# Fitting an antibody to Elongin-B

This site on Elongin-B poses a mixed chemical problem: a strand and a neighbouring helix present hydrophobic side chains among charged residues and exposed backbone groups. An antibody must cover the greasy parts without stranding polar groups away from water. The structures and binding effects described here, however plausible, are computed rather than measured.

Target sequence: MDVFLMIRRKKLTIFTDAKDTTTVLELKKMIEGILKVAPPSQMLFNKDSQLMDDDKTLAEYGLTSATAKAQCPAPIGLALRKENGEFEALELTPYSSPPDLPDVMKSQETNGQEQMDQH

Starting antibody Fv: VH: QVQLVQSGAEVKKPGASVKVSCKASGYTSEITINHWVRQAPGQGLEWMGRIIPILDTTKYAPRLQDRVTMTRDTSTSTVYMELSSLRSEDTAVYYCARLQIQPRVSGPSRFYWGQGTTVTVSS VL: DVVMTQSPLSLPVTLGQPASISCKSSQSLDFIYGNGRLNWFQQRPGQSPRRLIYKASNRASGVPDRFSGSGSGTDFTLKISRVEAEDVGVYYCMQDGTDPDTFGQGTRLEIK

This is the structural model for those sequences.
Amino acid sequence: MDVFLMIRRKKLTIFTDAKDTTTVLELKKMIEGILKVAPPSQMLFNKDSQLMDDDKTLAEYGLTSATAKAQCPAPIGLALRKENGEFEALELTPYSSPPDLPDVMKSQETNGQEQMDQH
Amino acid sequence: QVQLVQSGAEVKKPGASVKVSCKASGYTSEITINHWVRQAPGQGLEWMGRIIPILDTTKYAPRLQDRVTMTRDTSTSTVYMELSSLRSEDTAVYYCARLQIQPRVSGPSRFYWGQGTTVTVSS
Amino acid sequence: DVVMTQSPLSLPVTLGQPASISCKSSQSLDFIYGNGRLNWFQQRPGQSPRRLIYKASNRASGVPDRFSGSGSGTDFTLKISRVEAEDVGVYYCMQDGTDPDTFGQGTRLEIK
């Protein structure tokens, strides 16, 4: 089942899709592909600010096709390890308005994960 | 279309420093990985390091990390590379290269190169 | 550091004939998204490089279909099905899966 995510850190927003069977570690590896930050230097948090374990699936954190839709993606917080070895605090820059969705998520014309692999 | 425009050629003496700029114009994204790559005369490409502005992070090649500094000015879409304690073997063309990543994982990415900046170190 | 080894380093080719360039990495470049994090760049004489291939096998925009990339793990190949005069230049592989990013030594392609 497809789930749609909005990964946020401070001013950073990354939109992605996954499966409800995707593990948290797999999501961290997708983020590494974008940000060049290894999974041990990432912490992910669900909407309730719970730390997400690498070995668990997104579904185990209640991320399903019903709760994480293309037009209303589920938020995931991201905190990164600093140079001193400690993690930064989870900080999200407040929006004055919601961020714009990517064009492909507005219309659901593209199954995003498949598009990435086929370029 | 993005265009990367670098600062002009430089002639330096050994022991000096050089700072090369690279300005991006045209369409851009919020997630960019900005590399510096040099090429000595008749030689291959040598990766010097990168800067990722959205993360405010840098990574330098181990051979150069004590002499290189990479900085950015986000308001002008410009990145800089400064190399200190110059030696004759630092004579090269210095390229900026930029990977623009769409904010969606499956989105296309584009890789651009600047025109190069010739730095000559001679006594 | 991941060492990238290209072969051959010099590749004279007859116009219209195929060309093949090998790139070997000192460790696997495979990732969970499929093909390894391996790029191919072309540098024509007197020009800046341009990207031909990313993720081992994906052609960059505007690259002719006579260029193809393949491979996984530690072994990667760039092929040109029919070499044209404009293909003269130096070809580099580069990995961006593990810091620091590293280039191969380059392969000089010439028309004999």

Antibody residues are labelled heavy or light and numbered sequentially along each chain. Each variant is made from the incumbent, the best design so far.

## Variant 1

Problem: Heavy Asn34 has no steady target contact, while heavy Leu55 rests against target Leu35. What do heavy Asn34→Asp and Leu55→Ile do?

Solution: Predicted affinity rises sharply, and this variant becomes the incumbent. The pose shifts and heavy Ile55 reaches target Leu35 and Leu80, although light Asp101 loses its salt bridge to target Lys36. Better hydrophobic fit may contribute, but neither edit is tested alone.

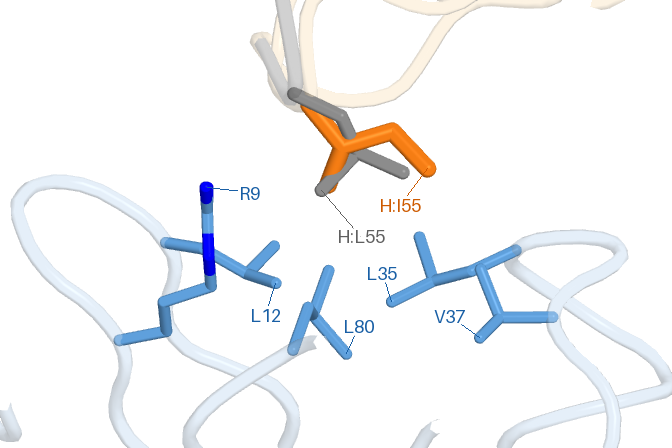
Heavy Leu55→Ile, with the old side chain gray, the new one orange, and target residues including Leu35 and Leu80 blue. These views use one predicted model apiece and draw its polar contacts as dashes; only those that persist from model to model count as bonds in the text.

## Variant 2

Problem: Heavy Ile52 touches target Lys36, heavy Ile55 target Leu35 and Leu80, and heavy Phe111 target Glu114. Heavy Pro103 pairs backbones with target Phe15. How do heavy Ile52→Val, Ile55→Leu, Pro103→Val and Phe111→Leu fare?

Solution: The variant badly underperforms in silico. The first three positions keep their contacts and heavy Val103 adds target Ile14, but heavy Leu111 disengages. Heavy Val105 and light Arg37 lose hydrogen bonds to the target backbone, a plausible cost of the shifted pose.

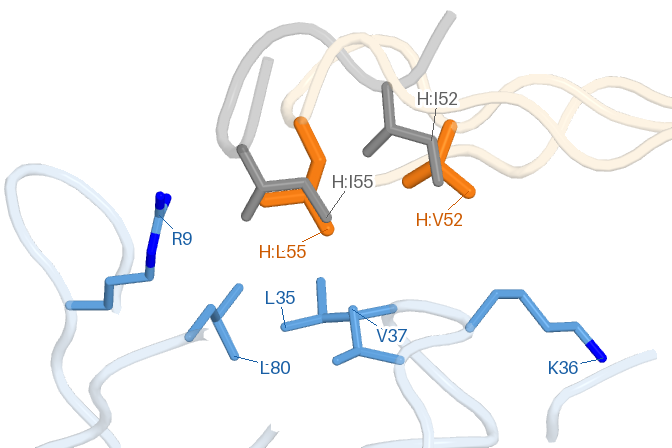
Heavy Ile55→Leu and Ile52→Val beside target Leu35, Lys36 and Leu80.

## Variant 3

Problem: Heavy Ile54 touches target Leu12, and its backbone bonds to target Arg9. Light Tyr33 lies against target Lys29 and Met30, hydrogen-bonding to the former's backbone. What follows from heavy Ile54→Gly and light Tyr33→Arg?

Solution: The modelled interaction gets much weaker. Heavy Gly54 makes no steady contact, while light Arg33 keeps target Met30 but trades Lys29 for the backbone of Asp17. Lost nonpolar packing at either position could be responsible.

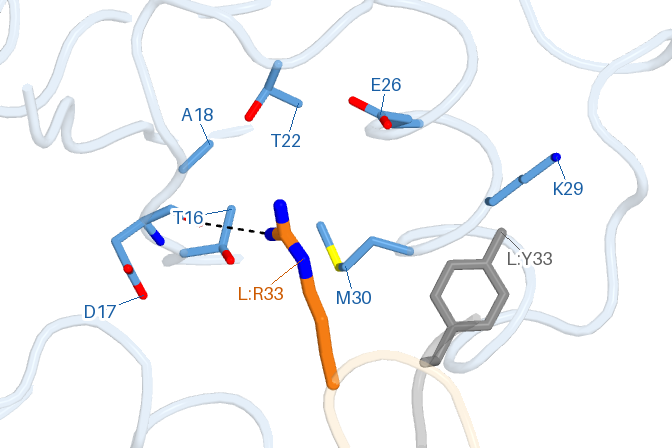
Light Tyr33→Arg near target Asp17, Lys29 and Met30.

## Variant 4

Problem: Heavy Ile33 and Arg50 lean on target Lys36, heavy Ser109 grazes target Glu114, and light Ile32 touches target Lys29. What happens with heavy Ile33→Arg, Arg50→Asp and Ser109→Lys plus light Ile32→Glu?

Solution: Predicted affinity falls steeply, and the antibody adopts a different pose. Heavy Arg33 bonds to the backbone of target Ile34 but brings positive charge beside target Lys36. Heavy Asp50 and light Glu32 lose contact, and heavy Lys109 only brushes target Gly33. Replacing hydrophobic contacts with charges probably contributes.

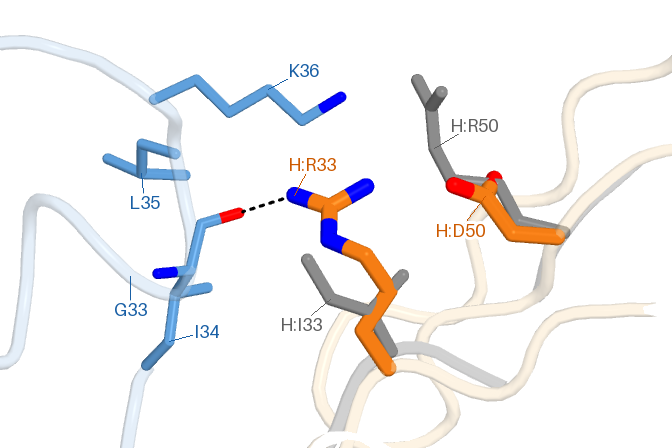
Heavy Ile33→Arg and Arg50→Asp near target Ile34 and Lys36, with the old binder laid onto the new pose.

## Variant 5

Problem: In the incumbent, heavy Arg104 touches only target Val104. What does heavy Arg104→Tyr do?

Solution: It outperforms the incumbent in silico and is carried forward. The tyrosine lies against target Phe15, Thr16, Pro102, Val104 and Met105 and hydrogen-bonds to Asp17. A ring with a polar tip seems to suit this largely nonpolar patch bordered by an acid.

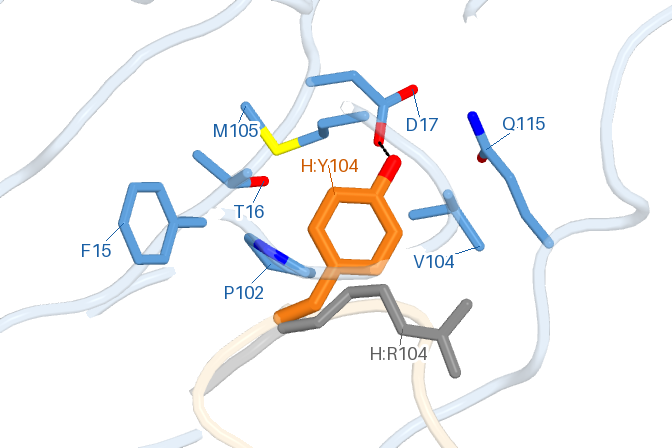
Heavy Arg104→Tyr among target Phe15, Asp17, Val104 and Met105.

## Variant 6

Problem: Heavy Ile54 sits against target Leu12, and heavy Gly107 skims target Asp117. How do heavy Ile54→Trp and Gly107→His fare?

Solution: Predicted affinity falls a long way. Heavy Trp54 reaches target Arg9, Leu12 and Leu35, and heavy His107 meets target Val104, but heavy Ile31 loses target Leu12. The added bulk may disturb neighbouring packing.

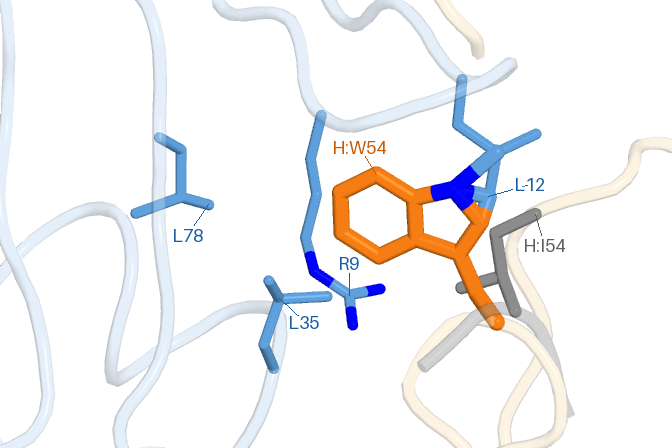
Heavy Ile54→Trp beside target Arg9, Leu12 and Leu35.

## Variant 7

Problem: Heavy Tyr104 covers the target's Phe15 patch and bonds to its Asp17. Light Lys55 touches target Asp117 and bonds to the backbone of Gln118. What about heavy Tyr104→Leu with light Lys55→Arg?

Solution: The modelled interaction gets weaker. Heavy Leu104 retains only target Phe15 and Pro102, and light Arg55 has no steady partner. Both positions give up packing and a hydrogen bond, so either could explain the decline.

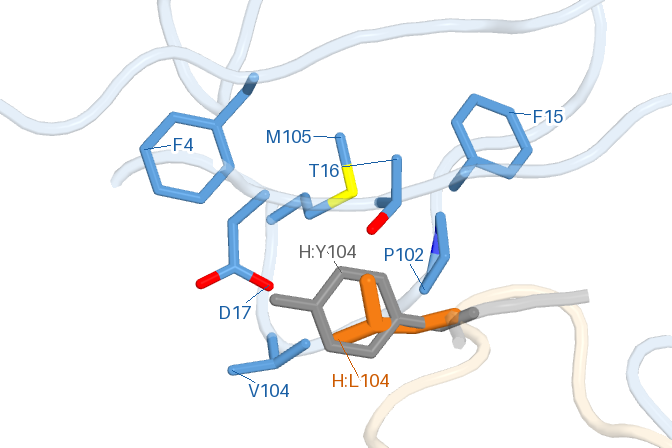
Heavy Tyr104→Leu near target Phe15, Asp17 and Pro102.

## Variant 8

Problem: Heavy Leu99 makes no lasting target contact. What is the effect of heavy Leu99→His?

Solution: Predicted affinity is essentially unchanged, and the incumbent stays. Histidine finds no partner either, which probably explains the tolerance.

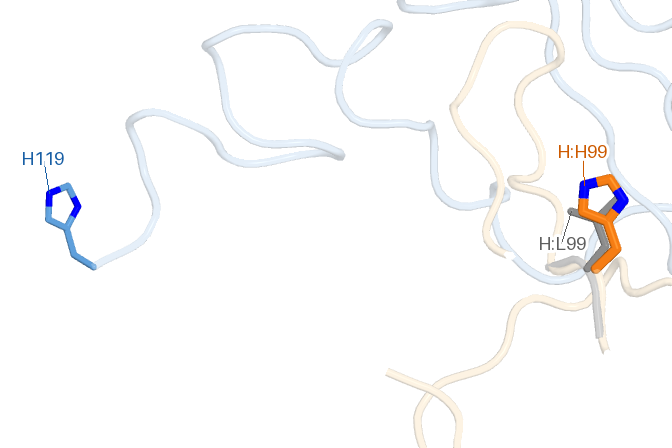
Heavy Leu99→His shown with target His119.

## Variant 9

Problem: Heavy Ile54 rests on target Leu12. What does heavy Ile54→Pro do alone?

Solution: This variant underperforms in silico by a wide margin. Proline merely grazes target Arg9 and Leu12, while heavy Ile33 and Ile101 lose target Lys36 and Ile34, respectively. Together with the glycine and tryptophan variants, this suggests that isoleucine's size and shape support the surrounding interface.

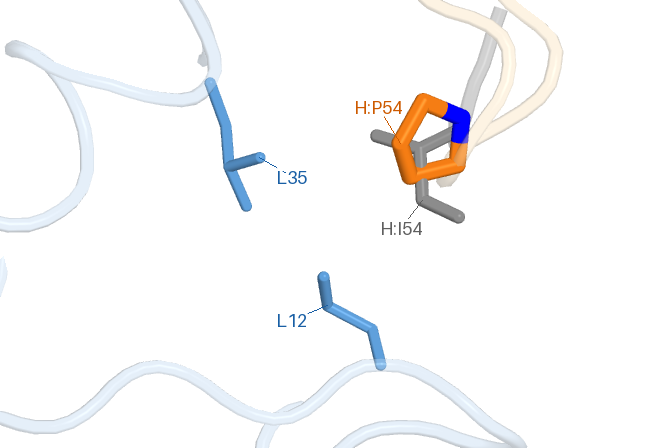
Heavy Ile54→Pro beside target Leu12 and Leu35.

## Variant 10

Problem: Heavy Leu99 lacks a target partner, heavy Tyr104 engages target Asp17 and the Phe15 patch, and heavy Ser109 brushes target Asp117. Light Arg37, near target Lys36, bonds to target His119 and the Gly33 backbone. What follows from heavy Leu99→Phe, Tyr104→His and Ser109→Asn plus light Arg37→Tyr?

Solution: The modelled interaction gets far weaker. Heavy His104 keeps the packing but loses target Asp17, light Tyr37 only skims target Gly33, and heavy Phe99 and Asn109 make no steady contact. The missing hydrogen bonds are a likely cause.

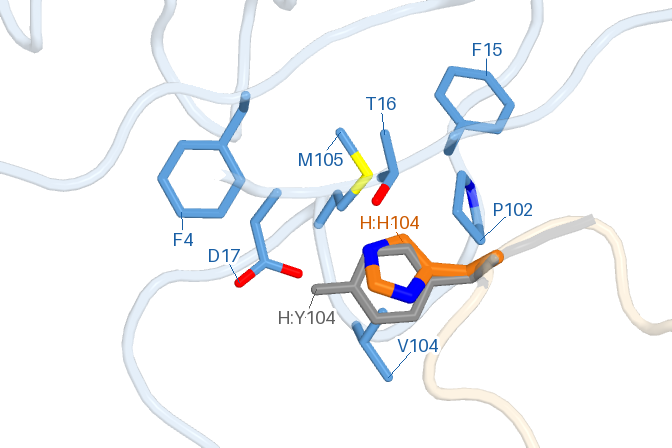
Heavy Tyr104→His among target Phe15, Asp17 and Met105.

## Variant 11

Problem: Heavy Ile101 touches target Ile34, heavy Pro103 pairs backbones with target Phe15, heavy Ser106 meets target Gln115, and heavy Gly107 grazes target Asp117. How do heavy Ile101→Tyr, Pro103→Tyr, Ser106→Trp and Gly107→Gln fare?

Solution: The variant roughly ties in silico and is not kept. The target Ile34 contact and Phe15 backbone bond survive, and heavy Trp106 spreads over the target's Phe15 patch. The contacts do not explain why the extra packing brings no gain.

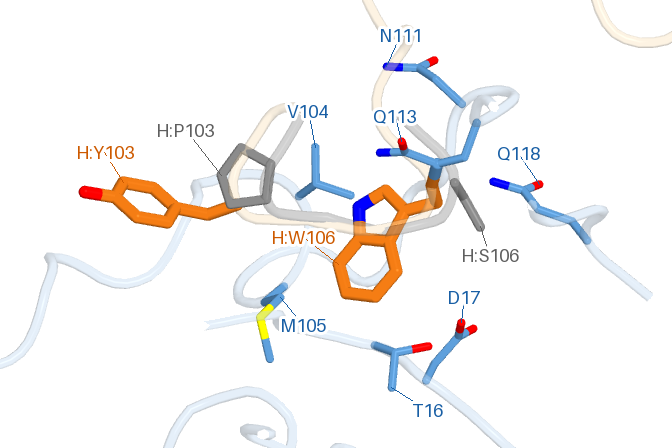
Heavy Ser106→Trp and Pro103→Tyr with target Thr16, Asp17, Val104 and Met105.

## Variant 12

Problem: The backbone of light Asp96 hydrogen-bonds to target Lys36. What does light Asp96→Tyr do?

Solution: Predicted affinity falls. Tyrosine keeps that bond and adds target His119, but light Arg37 loses its bond to the target Gly33 backbone. That loss, or removing negative charge near the lysine, may outweigh the new contacts.

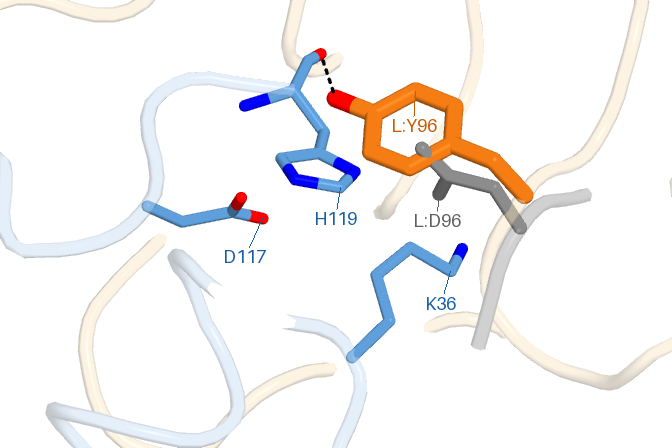
Light Asp96→Tyr near target Lys36 and His119.

## Variant 13

Problem: Heavy Thr58, heavy Gln102 and light Gly36 lack steady target contacts, while heavy Tyr104 engages target Asp17 and the Phe15 patch. What happens with heavy Thr58→Ile, Gln102→His and Tyr104→Arg plus light Gly36→Ala?

Solution: The modelled interaction gets stronger, and all four edits enter the incumbent. Heavy Arg104 now touches target Phe15 and forms a salt bridge with Asp17, both absent just before variant 5. Heavy His102 brushes target Pro102, heavy Ile58 and light Ala36 stay out of contact, and heavy Ile54 regains its backbone bond to target Arg9. The shifted pose may suit arginine better, but no single edit can take the credit.

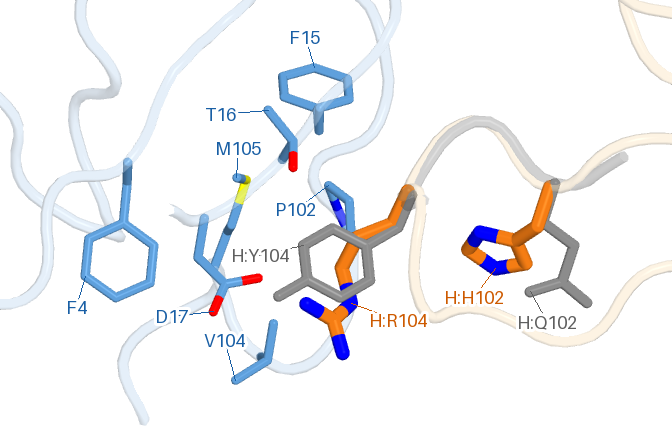
Heavy Tyr104→Arg and Gln102→His near target Phe15, Asp17 and Pro102.

## Variant 14

Problem: Heavy Arg50 lies against target Lys36 despite their like charges, and light Tyr33 now only grazes target Thr22 and Glu26. What do heavy Arg50→Asp and light Tyr33→Lys do?

Solution: The variant underperforms in silico. Heavy Asp50 and light Asp101 both form salt bridges with target Lys36, but light Asp96 loses its bond there, light Lys33 disengages, and heavy Ile31 leaves target Ile14. The new charge pairs apparently fail to repay those losses.

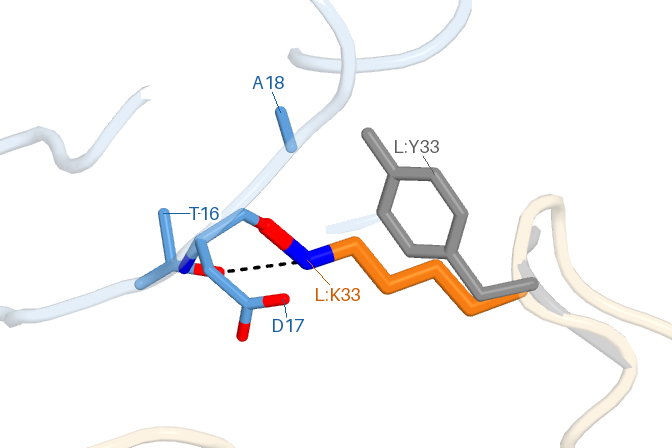
Light Tyr33→Lys with target Thr16, Asp17 and Ala18, the old binder laid onto the new pose.

## What the predictions favor

The best design overall is variant 13, which far outperforms the start in silico. It carries heavy Asn34→Asp, Leu55→Ile, Thr58→Ile and Gln102→His, plus light Gly36→Ala.

Final sequence: VH: QVQLVQSGAEVKKPGASVKVSCKASGYTSEITIDHWVRQAPGQGLEWMGRIIPIIDTIKYAPRLQDRVTMTRDTSTSTVYMELSSLRSEDTAVYYCARLQIHPRVSGPSRFYWGQGTTVTVSS VL: DVVMTQSPLSLPVTLGQPASISCKSSQSLDFIYGNARLNWFQQRPGQSPRRLIYKASNRASGVPDRFSGSGSGTDFTLKISRVEAEDVGVYYCMQDGTDPDTFGQGTRLEIK

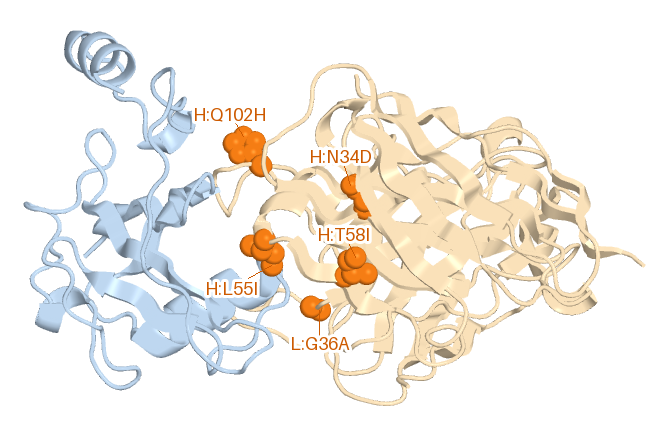
The final complex, with the target pale blue, the binder pale orange, and side chains that differ from the start as orange spheres.

The predictions favor aliphatic side chains over the hydrophobic surface: heavy Ile31 and Ile54 on target Leu12, and heavy Ile55 on target Leu35 and Leu80. Heavy Pro103 and Val105 pair backbones with target Phe15, while light Arg37 bonds to the backbone of target Gly33. Heavy position 104 does best when it combines packing with a polar link to target Asp17, through tyrosine or arginine depending on context.

Around target Lys36, the models favor keeping heavy Ile33, Arg50 and Ile52 and light Asp96. They disfavor proline at heavy 54 and, less certainly, glycine or tryptophan there, as well as added charge or bulk that costs existing packing or backbone hydrogen bonds.